# Fitting a helical minibinder to a UPF0235 protein

On the UPF0235 protein CMM60_13155, from Alphaproteobacteria, a methionine-rich helix lies beside short strands and the N-terminal loop. Together they form a largely nonpolar surface edged with charges, which an 81-residue minibinder covers mainly with its first helix, helped by its third.

Target sequence: MLANDAPFAAVSGGVNVRVRLTPKAARDAIGGTAKDARGITALKATVTAPPEGGKANKTLIGMLAKSWRLAKTSISVKSGLTHRQKTLLVEGDTEMLMKKLMSWMEGISG

Starting binder: SKKERRRIMLRMMIQFVEYKLKRIKNPRLKKKAFDLYLALKLALEGGGDEKEVRKMRKMFRRFLRMVEEEEKKEKEEKKKQ

Predicted complex (target, then binder):
Amino acid sequence: MLANDAPFAAVSGGVNVRVRLTPKAARDAIGGTAKDARGITALKATVTAPPEGGKANKTLIGMLAKSWRLAKTSISVKSGLTHRQKTLLVEGDTEMLMKKLMSWMEGISG
Amino acid sequence: SKKERRRIMLRMMIQFVEYKLKRIKNPRLKKKAFDLYLALKLALEGGGDEKEVRKMRKMFRRFLRMVEEEEKKEKEEKKKQ
């Protein structure tokens, strides 16, 4: 079990973000957090795009970049490319990004 | 829920302090970081009470300012070669 179970984790060169992505959904949306069966916390996201050809991942990255006011090129899939549960890397100044994402997390309710 | 959001915030603060602990060189600041890490873990074990989380956020912000000041000082010292 990880010592820290949070959707955002500070790392050298940026922040790791855990996401649970549901493709082929009715809407593109970012909605709170969810735990898996092991209790691992991830940011919930839905996209209308299908999973094939990386389309869902591309839509996810675009939606997050817009929400966080970051360049799309700063966000990439680090692991879970073909799985619903993914880790993204947000590249940049670690301290600035953590403050930004923690502040953003306070603004999303429920 | 609001309670779960507070617990997630505590976990993020814990992770960030842990990240800084591995990188702080100043022993006095490292002790402050360790003390804050323990306080945050106790607040999390206590379930994330609103008043306790508010106190922890205050301490966390104060800590981040101290770290920022120390890093600025270290950069200025390196320019004195």

The structures here are predictions, and every shift in binding is a computational model's judgment of them, not a measurement. Each step changes the best binder so far, the incumbent, and changes carry forward only when they improve on it.

## Along the target's helix

M9Y, in the binder's first helix, is predicted to destabilize the complex and is dropped. Tyrosine keeps methionine's contacts with target Met102 and Glu106 and adds a hydrogen bond to the latter. Farther along, however, the binder loses contacts with target Ala10 and Val11, suggesting that the bulky ring shifts how the helix sits.

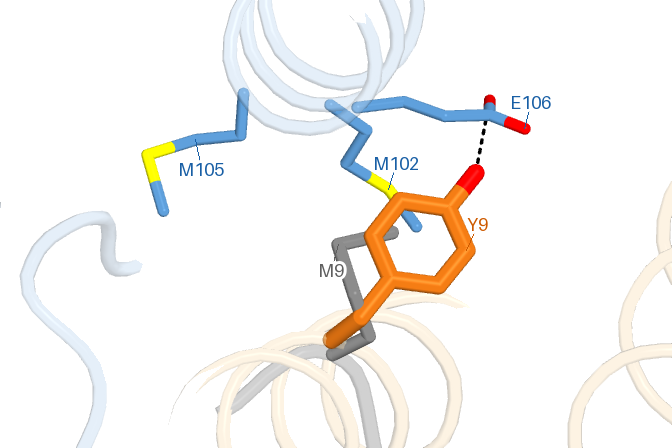
M9Y beside target Met102, Met105 and Glu106, with the old side chain gray, the new one orange and target residues blue. Throughout, dashed lines are the polar contacts of just the one model drawn; the text goes by what most predictions agree on, which may be fewer bonds.

With R5K, predicted binding is stronger, and this design becomes the incumbent. Near the start of the first helix, arginine and lysine both donate hydrogen bonds to the backbone of target Glu106 and Ile108, and both rest against Glu106. The contacts do not explain the gain.

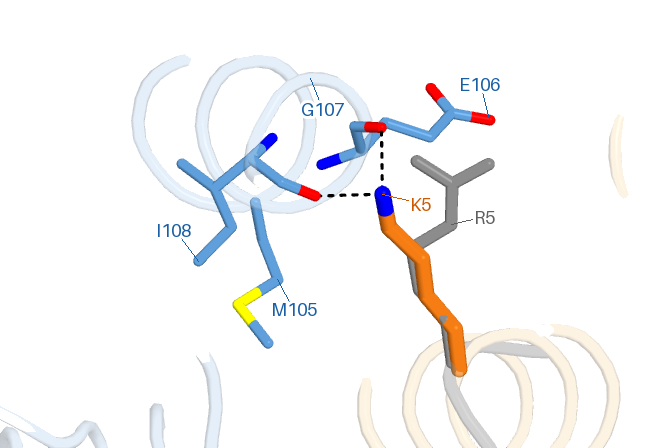
R5K near target Glu106, Gly107 and Ile108.

F16H is expected to make a weaker binder and is set aside. Midway along the first helix, histidine still meets target Glu95 and Met98 but trades Ala10 for Lys99, while binder Met9 and Met12 lose touch with target Met105. A polar ring may be a poor partner for the greasy side chain of target Met98.

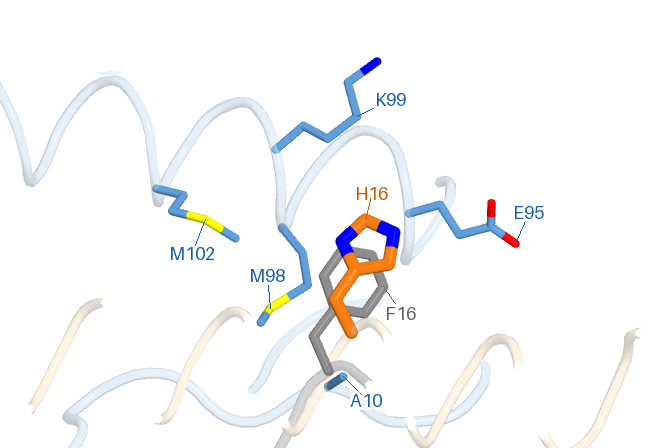
F16H among target Ala10, Glu95, Met98 and Lys99.

Together, R11Q, F16L and E71R are predicted to stabilize the complex, and all three carry forward. Binder Gln11 gives up arginine's salt bridge to target Asp5 but hydrogen bonds to the backbone of target Ala3 and Ala6. Binder Leu16 stays against target Glu95, with fewer contacts than phenylalanine, and remains nonpolar. In the third helix, E71R removes a negative charge near that same glutamate, plausibly easing repulsion, although the arginine finds no lasting partner. The step cannot show which change is responsible.

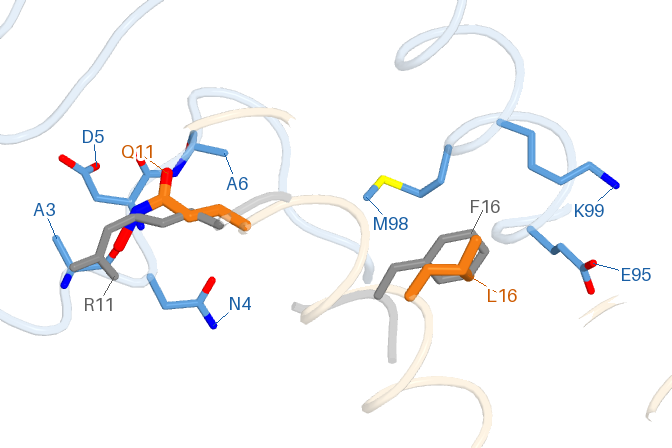
R11Q and F16L with target Ala3, Asp5, Ala6, Glu95 and Met98.

## The rim of the interface

E45L leaves predicted binding essentially unchanged, so the incumbent stays. In the binder's second helix, either side chain lies against target Leu2, and making this outlying contact more hydrophobic brings no evident benefit.

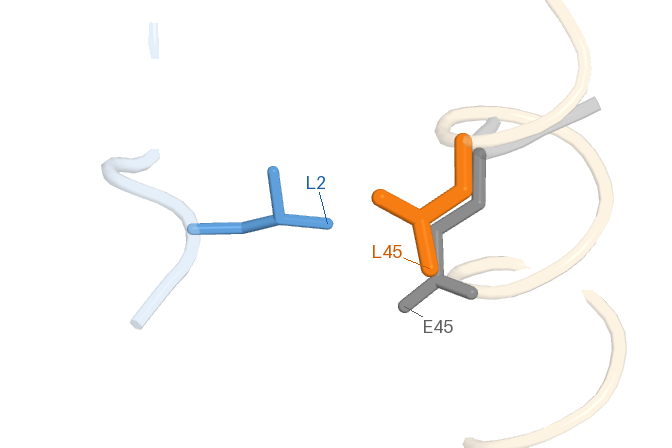
E45L next to target Leu2.

Predicted binding is weaker with E45Q, R57L and F60Y, and none is kept. Binder Gln45 lets go of target Leu2. In the binder's third helix, Leu57 cannot form arginine's salt bridge with target Glu106, while Tyr60 meets target Met102 as phenylalanine does. The lost charge pair or the added hydroxyl beside a nonpolar patch could be the cost, but neither is tested alone.

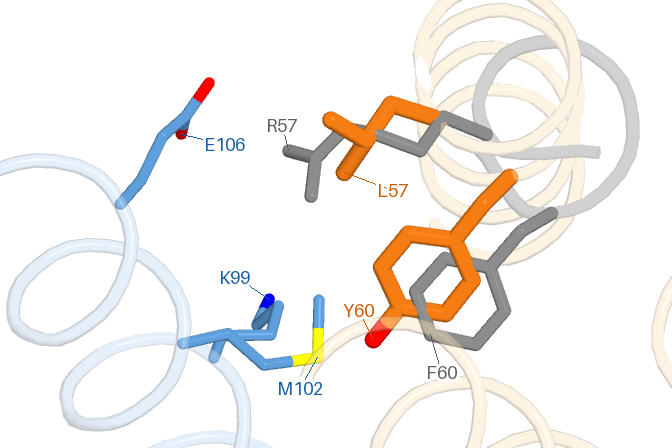
F60Y and R57L with target Lys99, Met102 and Glu106.

The step combining K5V, Q11K and R57N is expected to bind about as well as the incumbent, which remains. Binder Val5 replaces lysine's hydrogen bonds to the target backbone with contacts to target Met105 and Ser109. Binder Lys11 exchanges glutamine's backbone bonds for a salt bridge to target Asp5, but also approaches the positive target Lys35. Binder Asn57 loses the bridge to target Glu106. Gains and losses may cancel, or each may matter little.

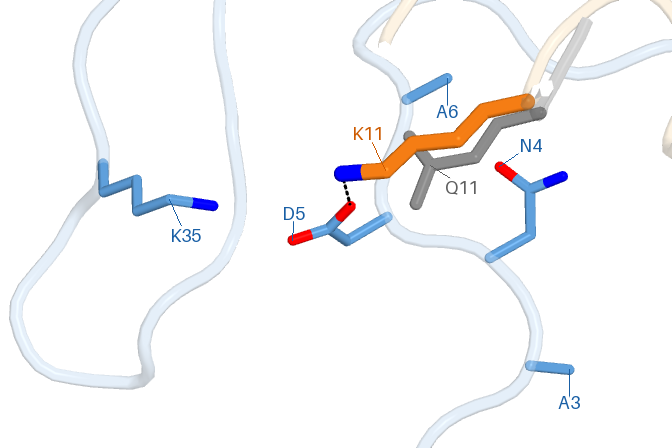
Q11K with target Ala3, Asp5, Ala6 and Lys35.

R7K makes no appreciable difference to predicted binding and is not adopted. Binder Arg7, in the first helix, hydrogen bonds to target Thr41 while sitting close to the like charge of target Lys35. Lysine does neither, perhaps shedding an attraction and a repulsion of similar size.

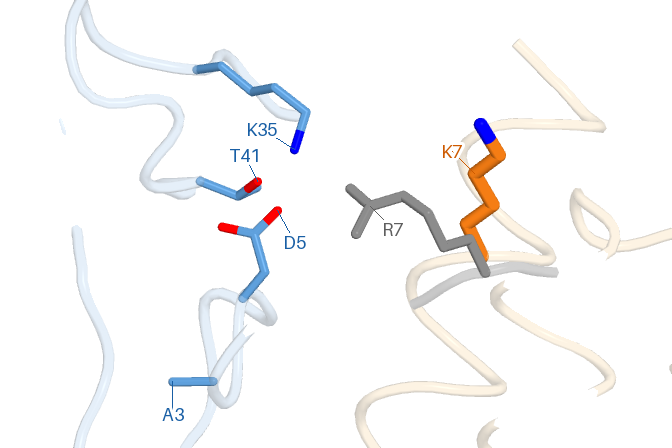
R7K near target Asp5, Lys35 and Thr41.

For E45D, the predicted stability of the complex holds level, and the binder keeps Glu45. The shorter aspartate hardly reaches target Leu2, another sign that this contact contributes little.

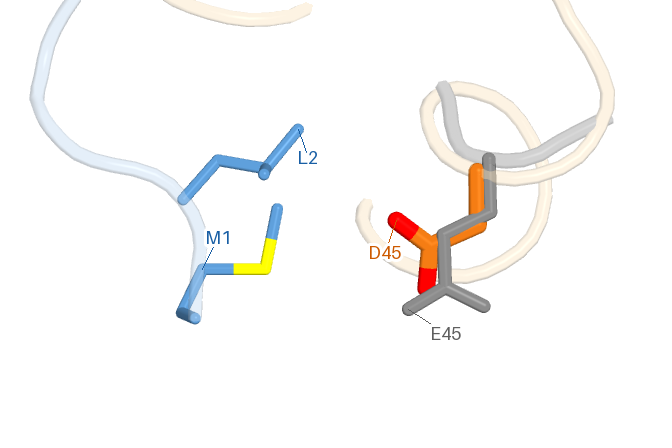
E45D beside target Met1 and Leu2.

## Beside the target's strands

Q15R, Y19L and L64I are predicted to destabilize the complex severely and are discarded. Binder Gln15 hydrogen bonds to the backbone of target Phe8 and Ala10, whereas arginine merely leans on target Ala10 and Met98. Binder Tyr19 covers target Ala10, Val11 and Thr94 and hydrogen bonds to the threonine, while leucine touches target Glu95 instead. In the third helix, binder Ile64 largely withdraws from target Lys99. Losing the hold on the strand's backbone is a plausible cause, though the changes cannot be separated.

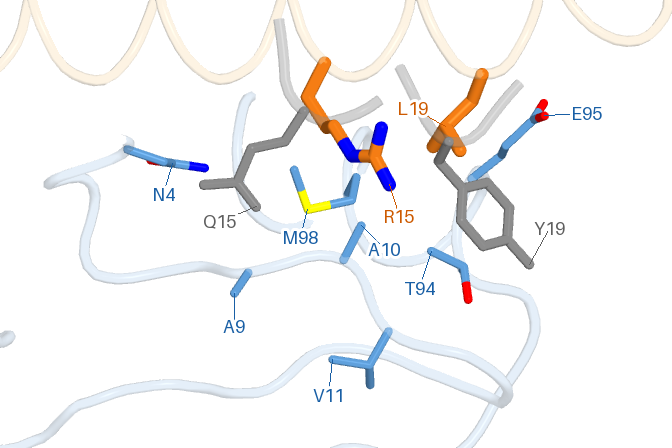
Q15R and Y19L with target Ala9, Ala10, Val11, Thr94, Glu95 and Met98.

Y19Q alone is predicted to be roughly neutral, and tyrosine stays. Glutamine only grazes target Thr94, giving up the hydrogen bond and the ring's contacts with target Ala10 and Val11. Those interactions therefore look dispensable. This points suspicion toward Q15R in the previous step, although leucine at binder position 19 need not behave like glutamine.

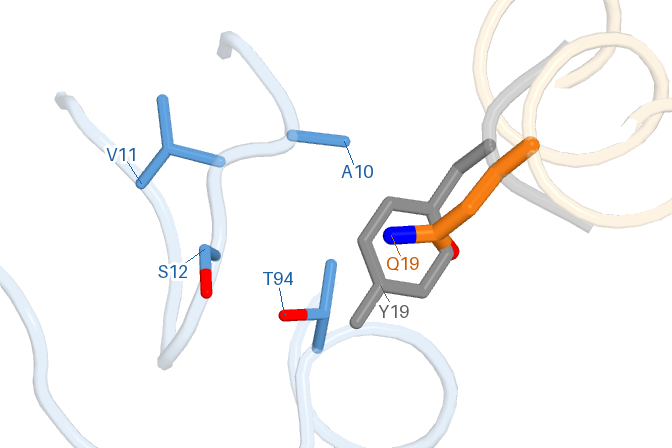
Y19Q near target Ala10, Val11 and Thr94.

With R7E, the design is expected to be neither a stronger nor a weaker binder, so it is not kept. Glutamate drops both the hydrogen bond to target Thr41 and the repulsion from target Lys35, without settling into a salt bridge. Binder position 7 appears to tolerate either charge.

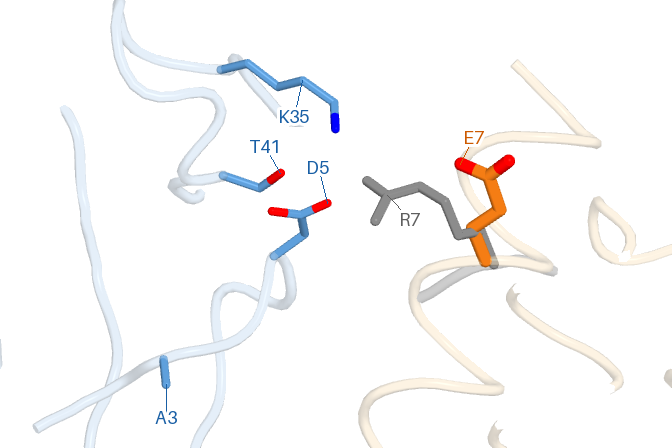
R7E near target Asp5, Lys35 and Thr41.

Q11K, now by itself, leaves predicted binding much as it is, and the incumbent stands. Lysine lies along target Asp5 and Ala6 without glutamine's bonds to the loop backbone. Those bonds seem replaceable, which cautions against crediting them for the earlier gain involving R11Q.

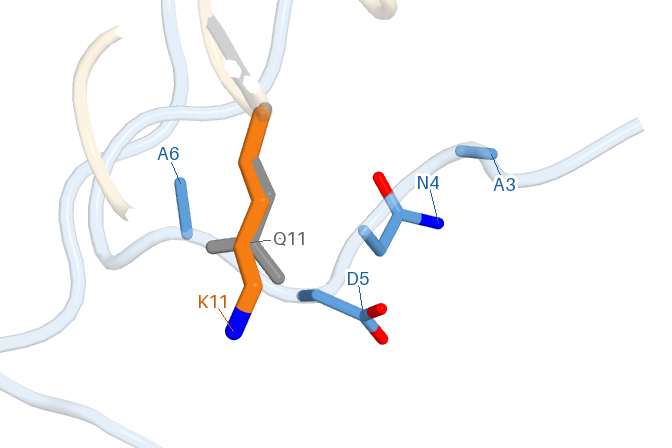
Q11K alongside target Ala3, Asn4, Asp5 and Ala6.

Q15S is predicted to stabilize the complex and joins the incumbent. Serine retains the hydrogen bond to the backbone of target Ala10, while giving up the bond to target Phe8 and contacts with target Asn4 and Ala9. A short side chain has less freedom to lose on binding and may let the helix sit more comfortably against the strand. That reading also fits the poor result of the variant carrying a long arginine here.

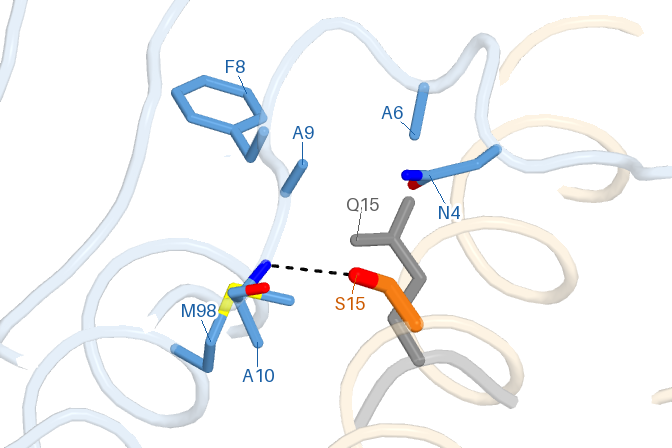
Q15S with target Asn4, Phe8, Ala9 and Ala10.

## The nonpolar face and the binder's tail

Predicted binding scarcely moves with M9L, and methionine is retained. Leucine touches the same target residues, Met102 and Glu106. Taken with M9Y, this suggests that the site accepts a medium-sized aliphatic side chain more readily than a large ring.

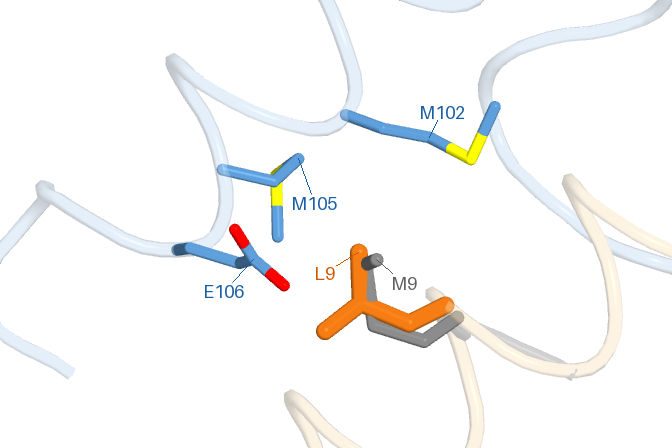
M9L beside target Met102, Met105 and Glu106.

K80N is expected to give an equivalent binder and is left out. The position lies at the far end of the binder's third helix, where neither side chain engages the target consistently.

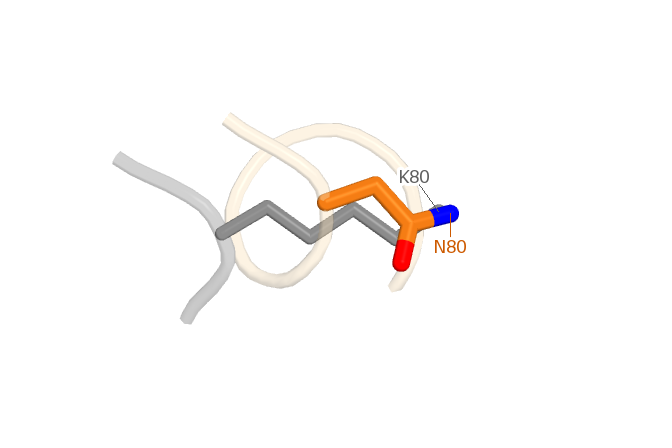
K80N, with no target residue near enough to be drawn.

Combining L16K, Y19L and R57N is expected to make a far weaker binder, so the incumbent holds. The variant cannot be placed reliably on the target, leaving its contacts unknown. In the incumbent, Leu16 lies against target Glu95 and Met98, Tyr19 reaches target Thr94 and the strand, and Arg57 pairs with target Glu106. A charge beside target Met98 may be costly, echoing F16H. However, Y19L appears in both of the steep declines and could share the blame.

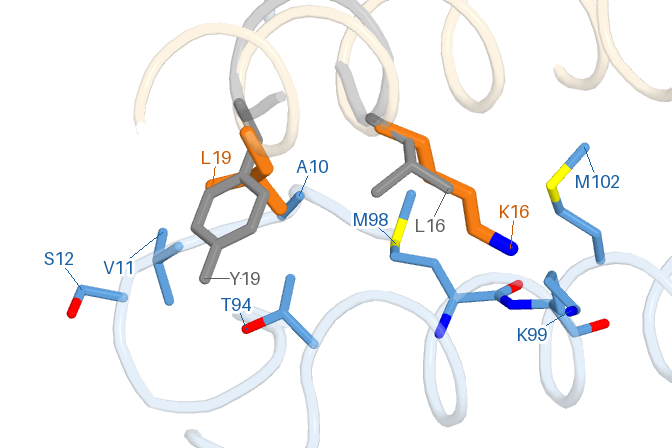
Y19L and L16K, laid onto the incumbent's pose, with target Ala10, Val11, Thr94 and Met98.

## What this surface wants

The best design carries R5K, R11Q, Q15S, F16L and E71R. Its predicted binding is far stronger than that of the starting binder, and its interface is modelled with confidence.

Final binder: SKKEKRRIMLQMMISLVEYKLKRIKNPRLKKKAFDLYLALKLALEGGGDEKEVRKMRKMFRRFLRMVEEERKKEKEEKKKQ

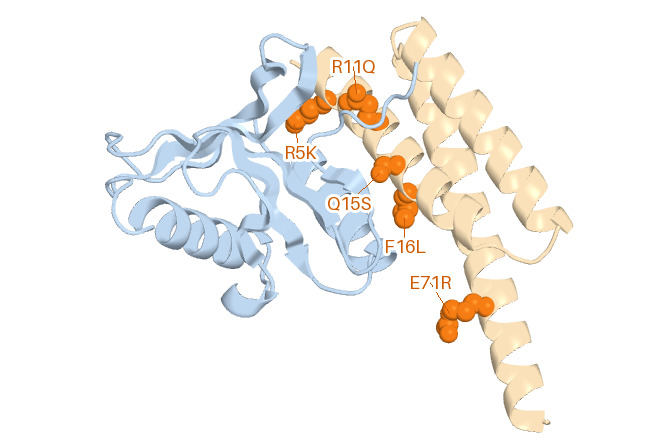
The whole final complex, with the target pale blue, the binder pale orange and side chains that differ from the start as orange spheres.

The predictions favor a nonpolar helical face, with binder Ile8, Met9, Met12, Met13 and Leu16, supported by Phe60, covering the patch around target Met98, Met102 and Met105. Binder positions 8, 12 and 13 are never varied, so their role rests on contacts alone. Methionine or leucine suits position 9, and leucine serves at 16.

Around that face, the favored binder has lysine at 5 to reach the backbone of target Glu106 and Ile108, and a small serine at 15 to bond to the backbone of target Ala10. Each improves predicted binding as a single change. Binder Lys20 and Arg57 pair with target Glu95 and Glu106, though the latter bridge is not always needed. Glutamine at 11 and arginine at 71 are favored only as a package with leucine at 16. Binder positions 7, 45 and 80 tolerate the single changes tried.

The predictions argue against tyrosine at binder position 9 and histidine at 16. Arginine at 15, lysine at 16 and leucine at 19 also look risky, although that evidence comes only from combined changes.